Q: What surface does this nanobody cover on its target, the Glr3844 protein from Gloeobacter?

Target: MPGVGGGARIEKNDYPGAAMLDAKDWLKIGAAKFKSADYEGAIKDYNQALLLDPQSASAHCQRGNAFARLRVAQRALEDYNHAIRLDADSAEAHFNRADMRSRMGSTSGALEDYAWVVRLRPSDACARGKLGNAFYRLGQHQEALESYDEALRLDPAYAEVYSNRGLARHKLGDQVGAAADFAAAARWFAEKGDFALHKQAQGNLDKVLRLVG

Starting binder: QVQLQESGGGLVMTGGSLRLSCAVSGRISGLFTFAWFRQAPGKEREFVSGMGWYTGTTYSADSVKDRFTISRDKTKNTVYLQMNSLKPEDTAVYYCAAATYPVPFKDTPPSEFAYWGQGTQVTVSS

A model of the two together, with the target as the first chain:
């Protein structure tokens, strides 16, 4: 006997009116649950969307996001992989797969996915900053610096990137530039009210200033 | 200042093998994608095989996927194309190309590749 969730158009559930919903309707219902942090409920709705439209890159990507929030990393990765197979130009799927790969220590894969994102969304300062971080982790400090330069051109108030560019400059032997960056980071963190990060940036500035002679 | 230099072409009999090399000079770390293209006499340049530099993920055109293998040696900054079971229709000038960002290999036009080698001739005789 065919079970629910297989190639059936409509699955029996606790919502009799749900038999009239299409895949896009289920995505909207799931997205609303995701926004309210009901990730398990969102997944059930995304499963219904995928039953009705198994080729939905968006449904795979959104279900992956919900699995990621539940810290089910392998299932999140599988959904992102599927989303990208269906739509290689999904900046969202690449970005989220990059974040997952980064957390899992797959830095080369994360680097490529962030590079996909900056290609698809060239004015995304956050993606540029994360591309820089991936380069930095691979020891490619000059490339990290260039990525951070672009992120700061796109968002001159991006405190985290100033701090990370300072680290890259320090690794490259540019201690004067590193000091300037740590000072900028400390200023922007204070303006944002991020006083723990302000203190960290100030500490880095102090360390580098002892090297400038 | 990135430069690509192909080598390894030549004359080979049908059924033979060749390995092409693409040596990269300059800053390879800014390059995400390498690909081999070929241009036969009277034909347009066509995609052969490509790979992501950092991940090693590969894709080959259907016409060659069972016979040609792209690979890399990161320590030598070199990309290779191993060509087995060569046929007369594989006769072409083979070009190495590189892009500064990832590209989808399927249907990606040559214009997406910023750097090109000078090409190396492969001739397959009966």
């Amino acid at each position: 006997m065919p079970g629910v969730g297989g190639g059936a158009r409509i699955e029996k559930n606790d919502y009799p009116g749900a038999a009239m919903l299409d895949a896009k309707d289920w995505l909207k219902i799931g997205a609303a649950k995701f926004k309210s942090a009901d990730y398990e409920g969102a997944i059930k709705d995304y499963n219904q969307a995928l039953l009705l439209d198994p080729q939905s890159a968006s449904a795979h990507c959104q279900r992956g996001n919900a699995f990621a929030r539940l810290r089910v990393a392998q299932r999140a990765l599988e959904d992102y992989n599927h989303a990208i197979r269906l739509d290689a130009d999904s900046a969202e799927a690449h970005f989220n797969r990059a974040d997952m790969r980064s957390r899992m220590g797959s830095t080369s894969g994360a680097l490529e996915d962030y590079a996909w994102v900056v290609r698809l969304r060239p004015s995304d300062a956050c993606a540029r900053g994360k591309l820089g971080n991936a380069f930095y982790r691979l020891g490619q400090h000059q490339e990290a610096l260039e990525s951070y330069d672009e992120a700061l051109r796109l968002d001159p108030a991006y405190a985290e990137v100033y701090s990370n560019r300072g680290l890259a400059r320090h690794k490259l032997g540019d201690q004067v530039g590193a000091a300037a960056d740590f000072a900028a980071a400390a200023r922007w963190f204070a303006e944002k009210g991020d006083f723990a990060l302000h203190k960290q940036a100030q500490g880095n500035l102090d360390k580098v200033l002892r090297l400038v002679g | 200042q990135v430069q690509l230099q192909e080598s390894g072409g030549g004359l080979v009999m049908t059924g033979g093998s060749l390995r092409l090399s693409c040596a990269v000079s300059g800053r390879i770390s800014g390059l995400f994608t390498f690909a081999w293209f070929r241009q036969a006499p009277g034909k347009e340049r066509e995609f052969v095989s490509g790979m992501g530099w950092y991940t090693g993920t590969t894709y080959s055109a259907d016409s060659v996927k069972d016979r040609f293998t792209i690979s890399r040696d990161k320590t030598k900054n070199t990309v290779y194309l191993q060509m087995n079971s060569l046929k007369p229709e594989d006769t072409a000038v083979y070009y190495c190309a590189a892009a500064t960002y990832p590209v989808p290999f399927k249907d990606t036009p040559p214009s997406e590749f910023a750097y090109w080698g000078q090409g190396t001739q492969v001739t397959v005789s009966s």

A: It covers a helical face where hydrophobic side chains lie among charged ones. The structures and effects described here are computed, not measured, and may not reflect real binding. Numbering is sequential along each chain, with no antibody scheme.

Q: Binder F32 rests against target L111, E112, A115 and F135, Y54 against L111 and L138, and Y101 against R119. With F32Y+Y54R+Y101L, would this be a poorer binder?

A: Yes, a far poorer one, as predicted. No reliable bound arrangement emerges. Bringing polar groups to hydrophobic residues may be costly, but no single replacement can be blamed.

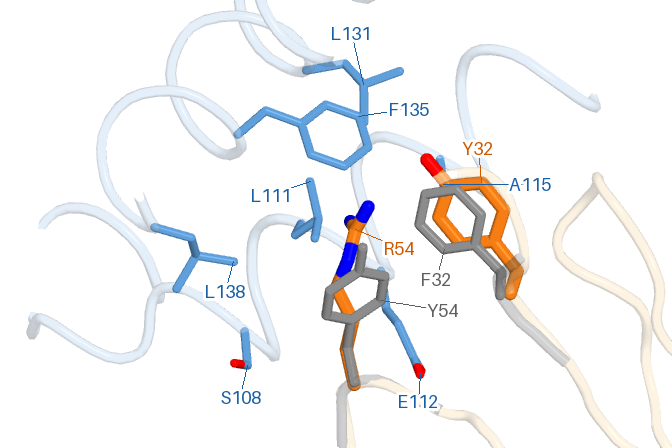
F32Y+Y54R laid onto the starting pose near target L111, F135 and L138, with old side chains gray, new ones orange and target residues blue. Each close-up shows one of several predicted models, with close polar atoms joined by dashes; the text goes by what most predictions agree on, which may be fewer bonds.

Q: Binder S29 hydrogen-bonds to target E143, and F32 sits on the patch around L111. Would ordering S29T+F32Y give me a better binder?

A: No, a worse one is expected. T29 bonds to target E146 instead, Y32 loses contact with target E112, and the binder's own E112 loses its salt bridge to target R119. These losses may outweigh the contacts gained elsewhere.

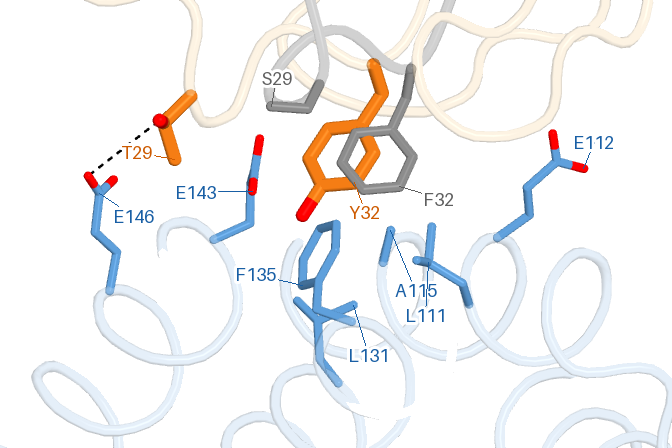
S29T+F32Y beside target L111, F135, E143 and E146.

Q: Binder T55 hydrogen-bonds to target E112 through both backbone and side chain. Should the T55K mutant bind worse than the working design?

A: Yes, far worse in the prediction, with no dependable placement. Although lysine complements glutamate in charge, the site probably suits a short hydroxyl-bearing side chain.

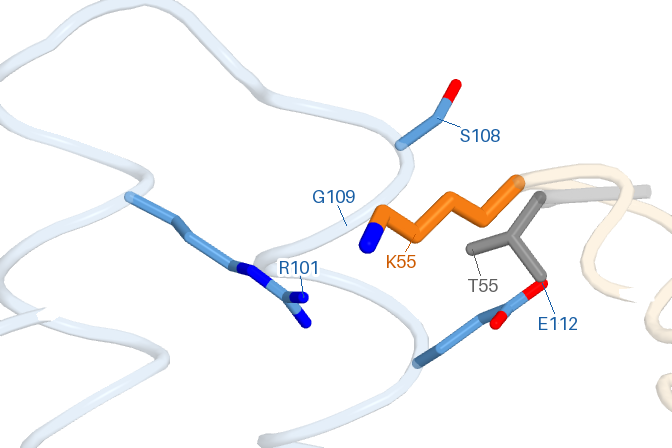
T55K beside target S108, G109 and E112.

Q: Binder Y101 leans on target R119, while V103 only grazes W116 and R119. Does Y101L+V103P leave affinity intact?

A: No, predicted affinity drops. L101 still meets target R119 and P103 reaches target E112, so the contacts do not explain the decline.

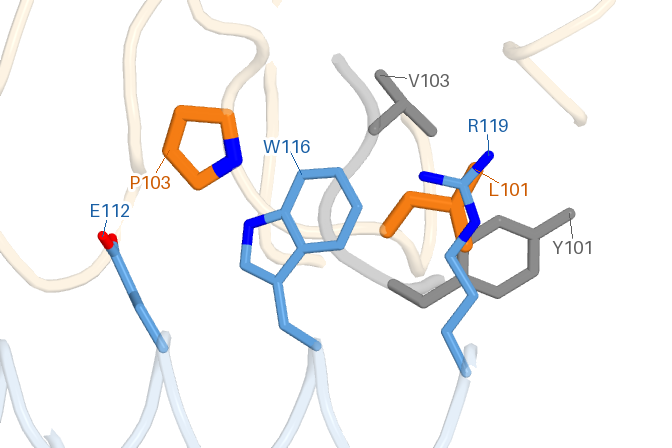
Y101L+V103P beside target E112, W116 and R119.

Q: Binder Y54 covers target L111 and L138, T55 bonds to E112, and Y101 meets R119. What does Y54T+T55V+Y101H do to binding?

A: Modelled binding becomes much weaker. H101 hydrogen-bonds to target R119, but T54 only skims S108 and L111, and V55 touches E112 without bonding. Losing both the ring at 54 and the hydroxyl at 55 is a plausible cause.

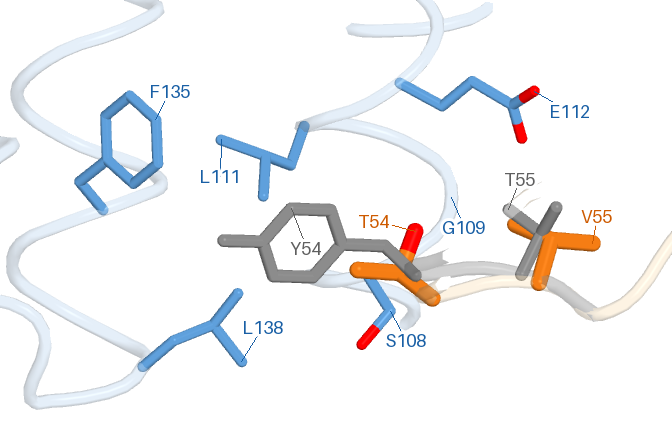
Y54T+T55V beside target S108, L111, E112 and L138.

Q: Binder Y54 lies on target L111 and L138, and V103 brushes W116 and R119. Does Y54F+V103A make the association less stable?

A: Yes, it is predicted to be less stable. F54 trades target L138 for F135 and gains a backbone hydrogen bond to S108, while A103 hardly reaches W116. The lost L138 contact may matter, though either replacement could be responsible.

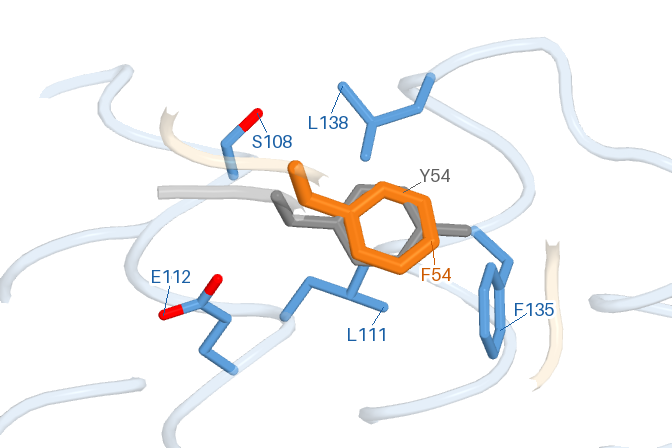
Y54F beside target S108, L111, F135 and L138.

Q: Binder S29 bonds to target E143, and Y54 contacts L111 and L138. Suppose S29N+Y54W were present: would the binder be poorer?

A: No, it is predicted to be better, and this becomes the working design. N29 hydrogen-bonds to target Q140 while staying against E143, and W54 adds Q140 to the contacts tyrosine made. Engaging Q140 may explain the gain.

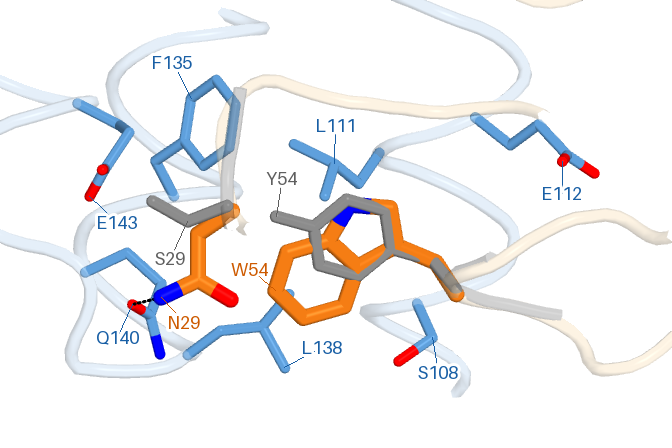
S29N+Y54W beside target L111, L138, Q140 and E143.

Q: Binder R27 forms salt bridges with target E143 and E146. Would ordering R27T improve on what I have now?

A: No, the prediction is a worse binder. T27 scarcely reaches target E143, and binder P102 loses a contact with target E112. The acidic pair apparently favors a long, positive partner.

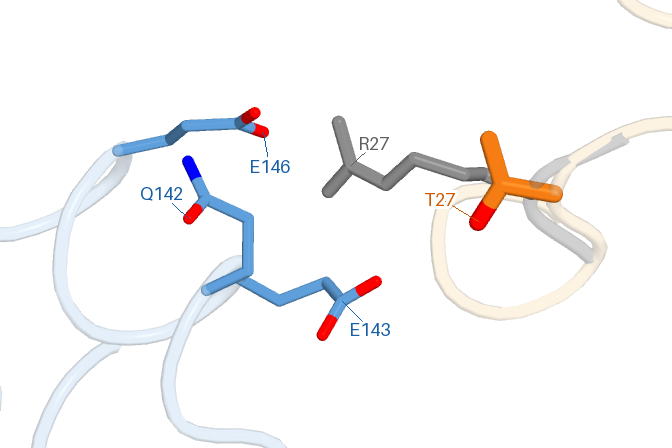
R27T beside target Q142, E143 and E146.

Q: Binder P104 sits against target W116, and binder E112 pairs with target R119. Should P104L+E112Y bind worse than the working design?

A: Yes, it is expected to bind far worse, and it has no trustworthy pose. Tyrosine cannot keep the salt bridge and leucine may loosen the loop, but their effects cannot be separated.

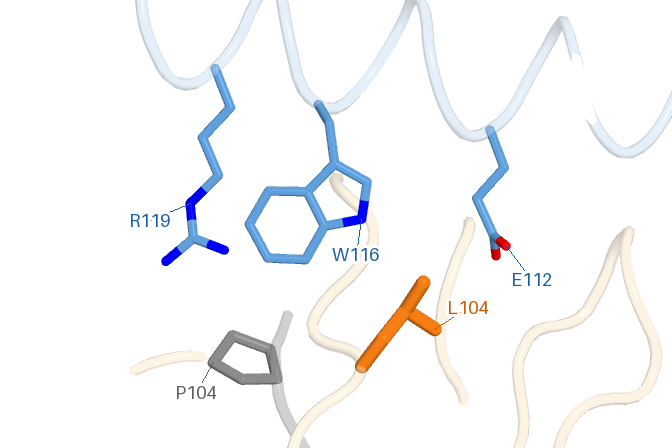
P104L laid onto the earlier design's pose near target E112, W116 and R119.

Q: Binder F32 contacts target L111, E112, A115 and F135, and T55 bonds to that same E112. Does affinity survive F32L+T55R?

A: No, computed affinity falls sharply, and the binder's position is uncertain. Arginine may be too long at 55, as lysine seems to be, and losing the ring at 32 could add to the cost.

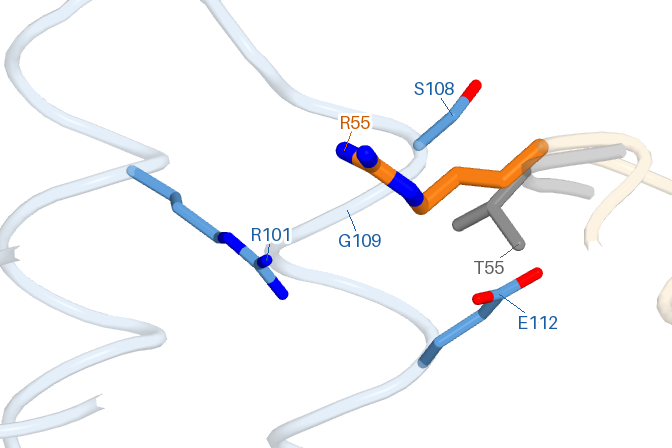
T55R beside target S108, G109 and E112.

Q: Starting from those same F32 and T55 contacts, what consequence does F32L+T55K have?

A: Predicted binding is much weaker, again without a settled pose. T55K alone is damaging in the starting design, so this says little about leucine.

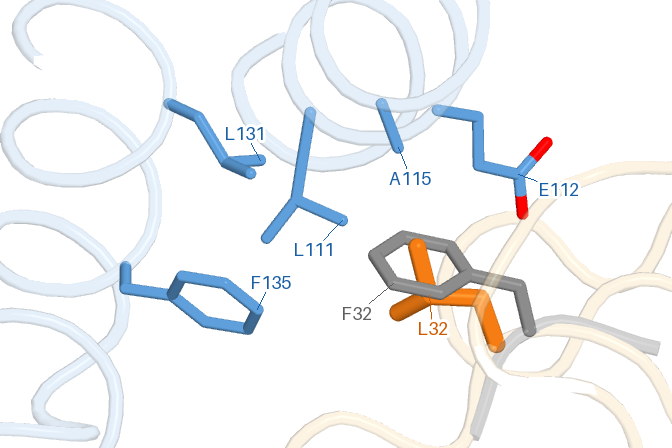
F32L beside target L111, A115 and F135.

Q: Binder R27 pairs with target E143 and E146, and Y101 now touches V118 and R119. Does R27L+Y101N destabilize the association?

A: Yes, the modelled association is less stable. Both new side chains make only glancing contact, and binder P102 loses touch with target E112. The missing salt bridges probably contribute, as with R27T.

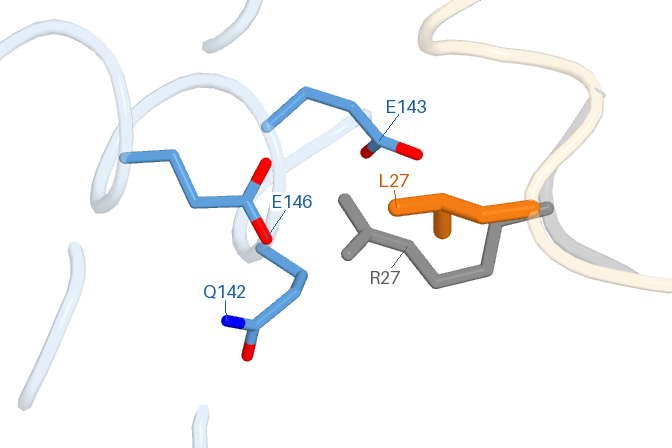
R27L beside target Q142, E143 and E146.

Q: Binder W54 spans target L111, L138 and Q140. Would restoring tyrosine with W54Y make a poorer binder?

A: No, it is predicted to be about as good, and the working design keeps W54. Y54 holds target L111 and L138 but not Q140. Since this mutant differs from the start only by S29N, the earlier gain likely comes mainly from N29.

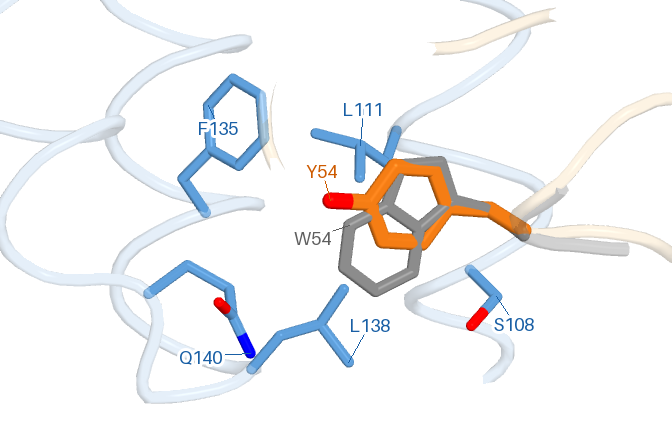
W54Y beside target L111, L138 and Q140.

Q: Binder R27 bridges to target E143 and E146, F32 covers the L111 patch, and Y101 meets V118 and R119. Would ordering R27K+F32L+Y101I get me a better binder?

A: No, a far worse one is predicted, with no clear bound geometry. Lysine preserves the charge, so the two lost rings may be the problem, although lysine's shorter reach could also matter.

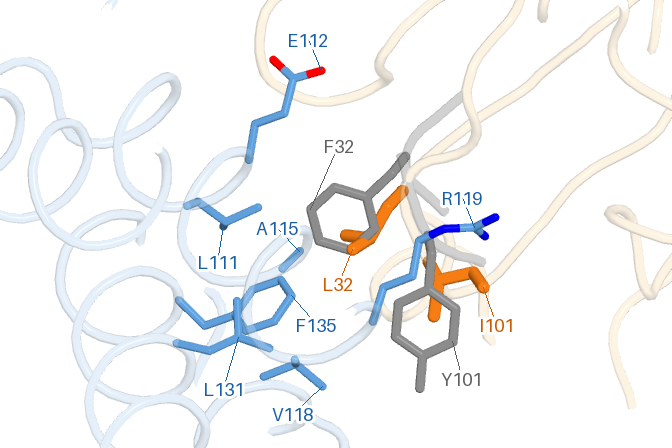
F32L+Y101I beside target L111, A115, V118, R119 and F135.

Q: Binder P104 rests on target W116. Should the P104R mutant bind worse than the working design?

A: No, it is expected to bind better, and P104R is carried forward. R104 lies against target A88 and forms a salt bridge with D89. Its length and charge probably let CDR3 engage a target loop beyond proline's reach.

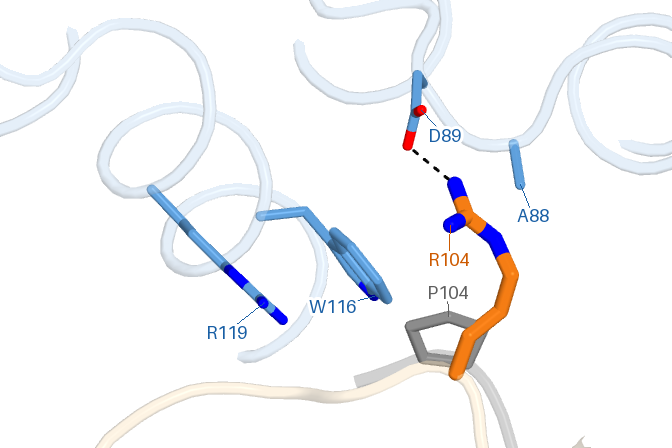
P104R beside target A88, D89 and W116.

Q: With R104 in place, binder W54 still touches target L111, L138 and Q140. Does W54Y leave affinity intact here?

A: Yes, predicted affinity is about the same, so W54 stays. Y54 contacts target L111, F135 and L138, and its backbone bonds to S108. Either ring seems to cover this patch adequately.

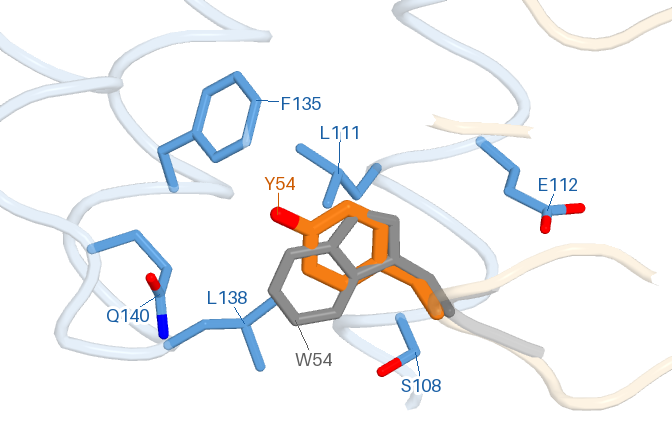
W54Y beside target S108, L111, F135 and L138.

Q: Binder G30 grazes target E143, W54 lies on L111, L138 and Q140, and A114 has no consistent target contact. How does G30R+W54Y+A114E affect binding?

A: Predicted binding becomes stronger, and all three replacements are kept. R30 only brushes target E143 and E146, Y54 again meets S108, L111, F135 and L138, and binder E114 makes no lasting contact. Binder R104 also settles against target W116. W54Y alone changes little, which points to the other replacements or the combination. R30 may be attracted to the acidic pair, but the contacts do not establish that.

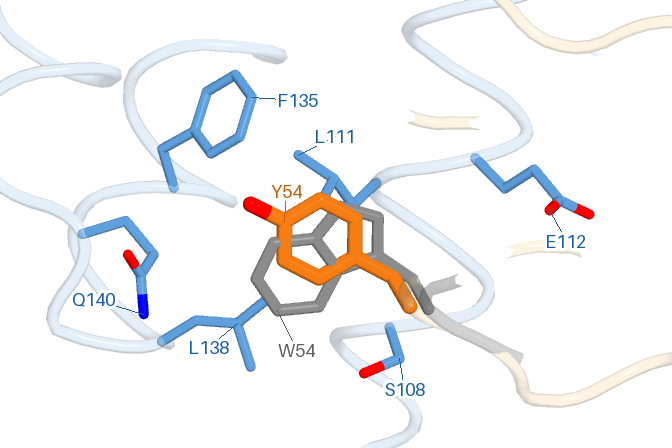
W54Y among target S108, L111, F135, L138 and Q140.

Q: Which design comes out best overall?

A: The one carrying S29N+G30R+P104R+A114E, with position 54 back at tyrosine. It is predicted to bind far better than the start, and its interface is modelled with confidence.

Final binder: QVQLQESGGGLVMTGGSLRLSCAVSGRINRLFTFAWFRQAPGKEREFVSGMGWYTGTTYSADSVKDRFTISRDKTKNTVYLQMNSLKPEDTAVYYCAAATYPVRFKDTPPSEFEYWGQGTQVTVSS

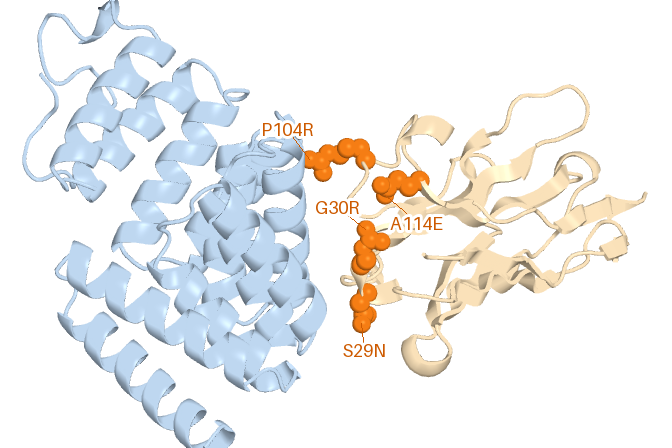
The final complex, with the target pale blue, the binder pale orange and side chains that differ from the start as orange spheres.

Q: What does this target want from a binder?

A: The predictions favor aromatic cover over target L111, A115, F135 and L138, supplied by binder F32 and either tyrosine or tryptophan at 54. Around that patch they favor matched polar partners. In CDR1, R27 pairs with target E143 and E146, and N29 bonds to Q140. In CDR2, the small hydroxyl-bearing T55 bonds to target E112.

In CDR3, binder Y101, P102 and the acidic E112 surround target R119, with P102 also against A115 and W116. Arginine is favored at 104. In the final design it touches target A88 and W116 and bonds to the A88 backbone, so the D89 salt bridge may not be essential.

The clearest things to avoid are lysine at 55 and losing the salt bridges at 27. Every mutant altering binder F32, Y101, V103 or E112 also fares worse in the predictions, but each carries other replacements, so the case for preserving those residues individually is less certain.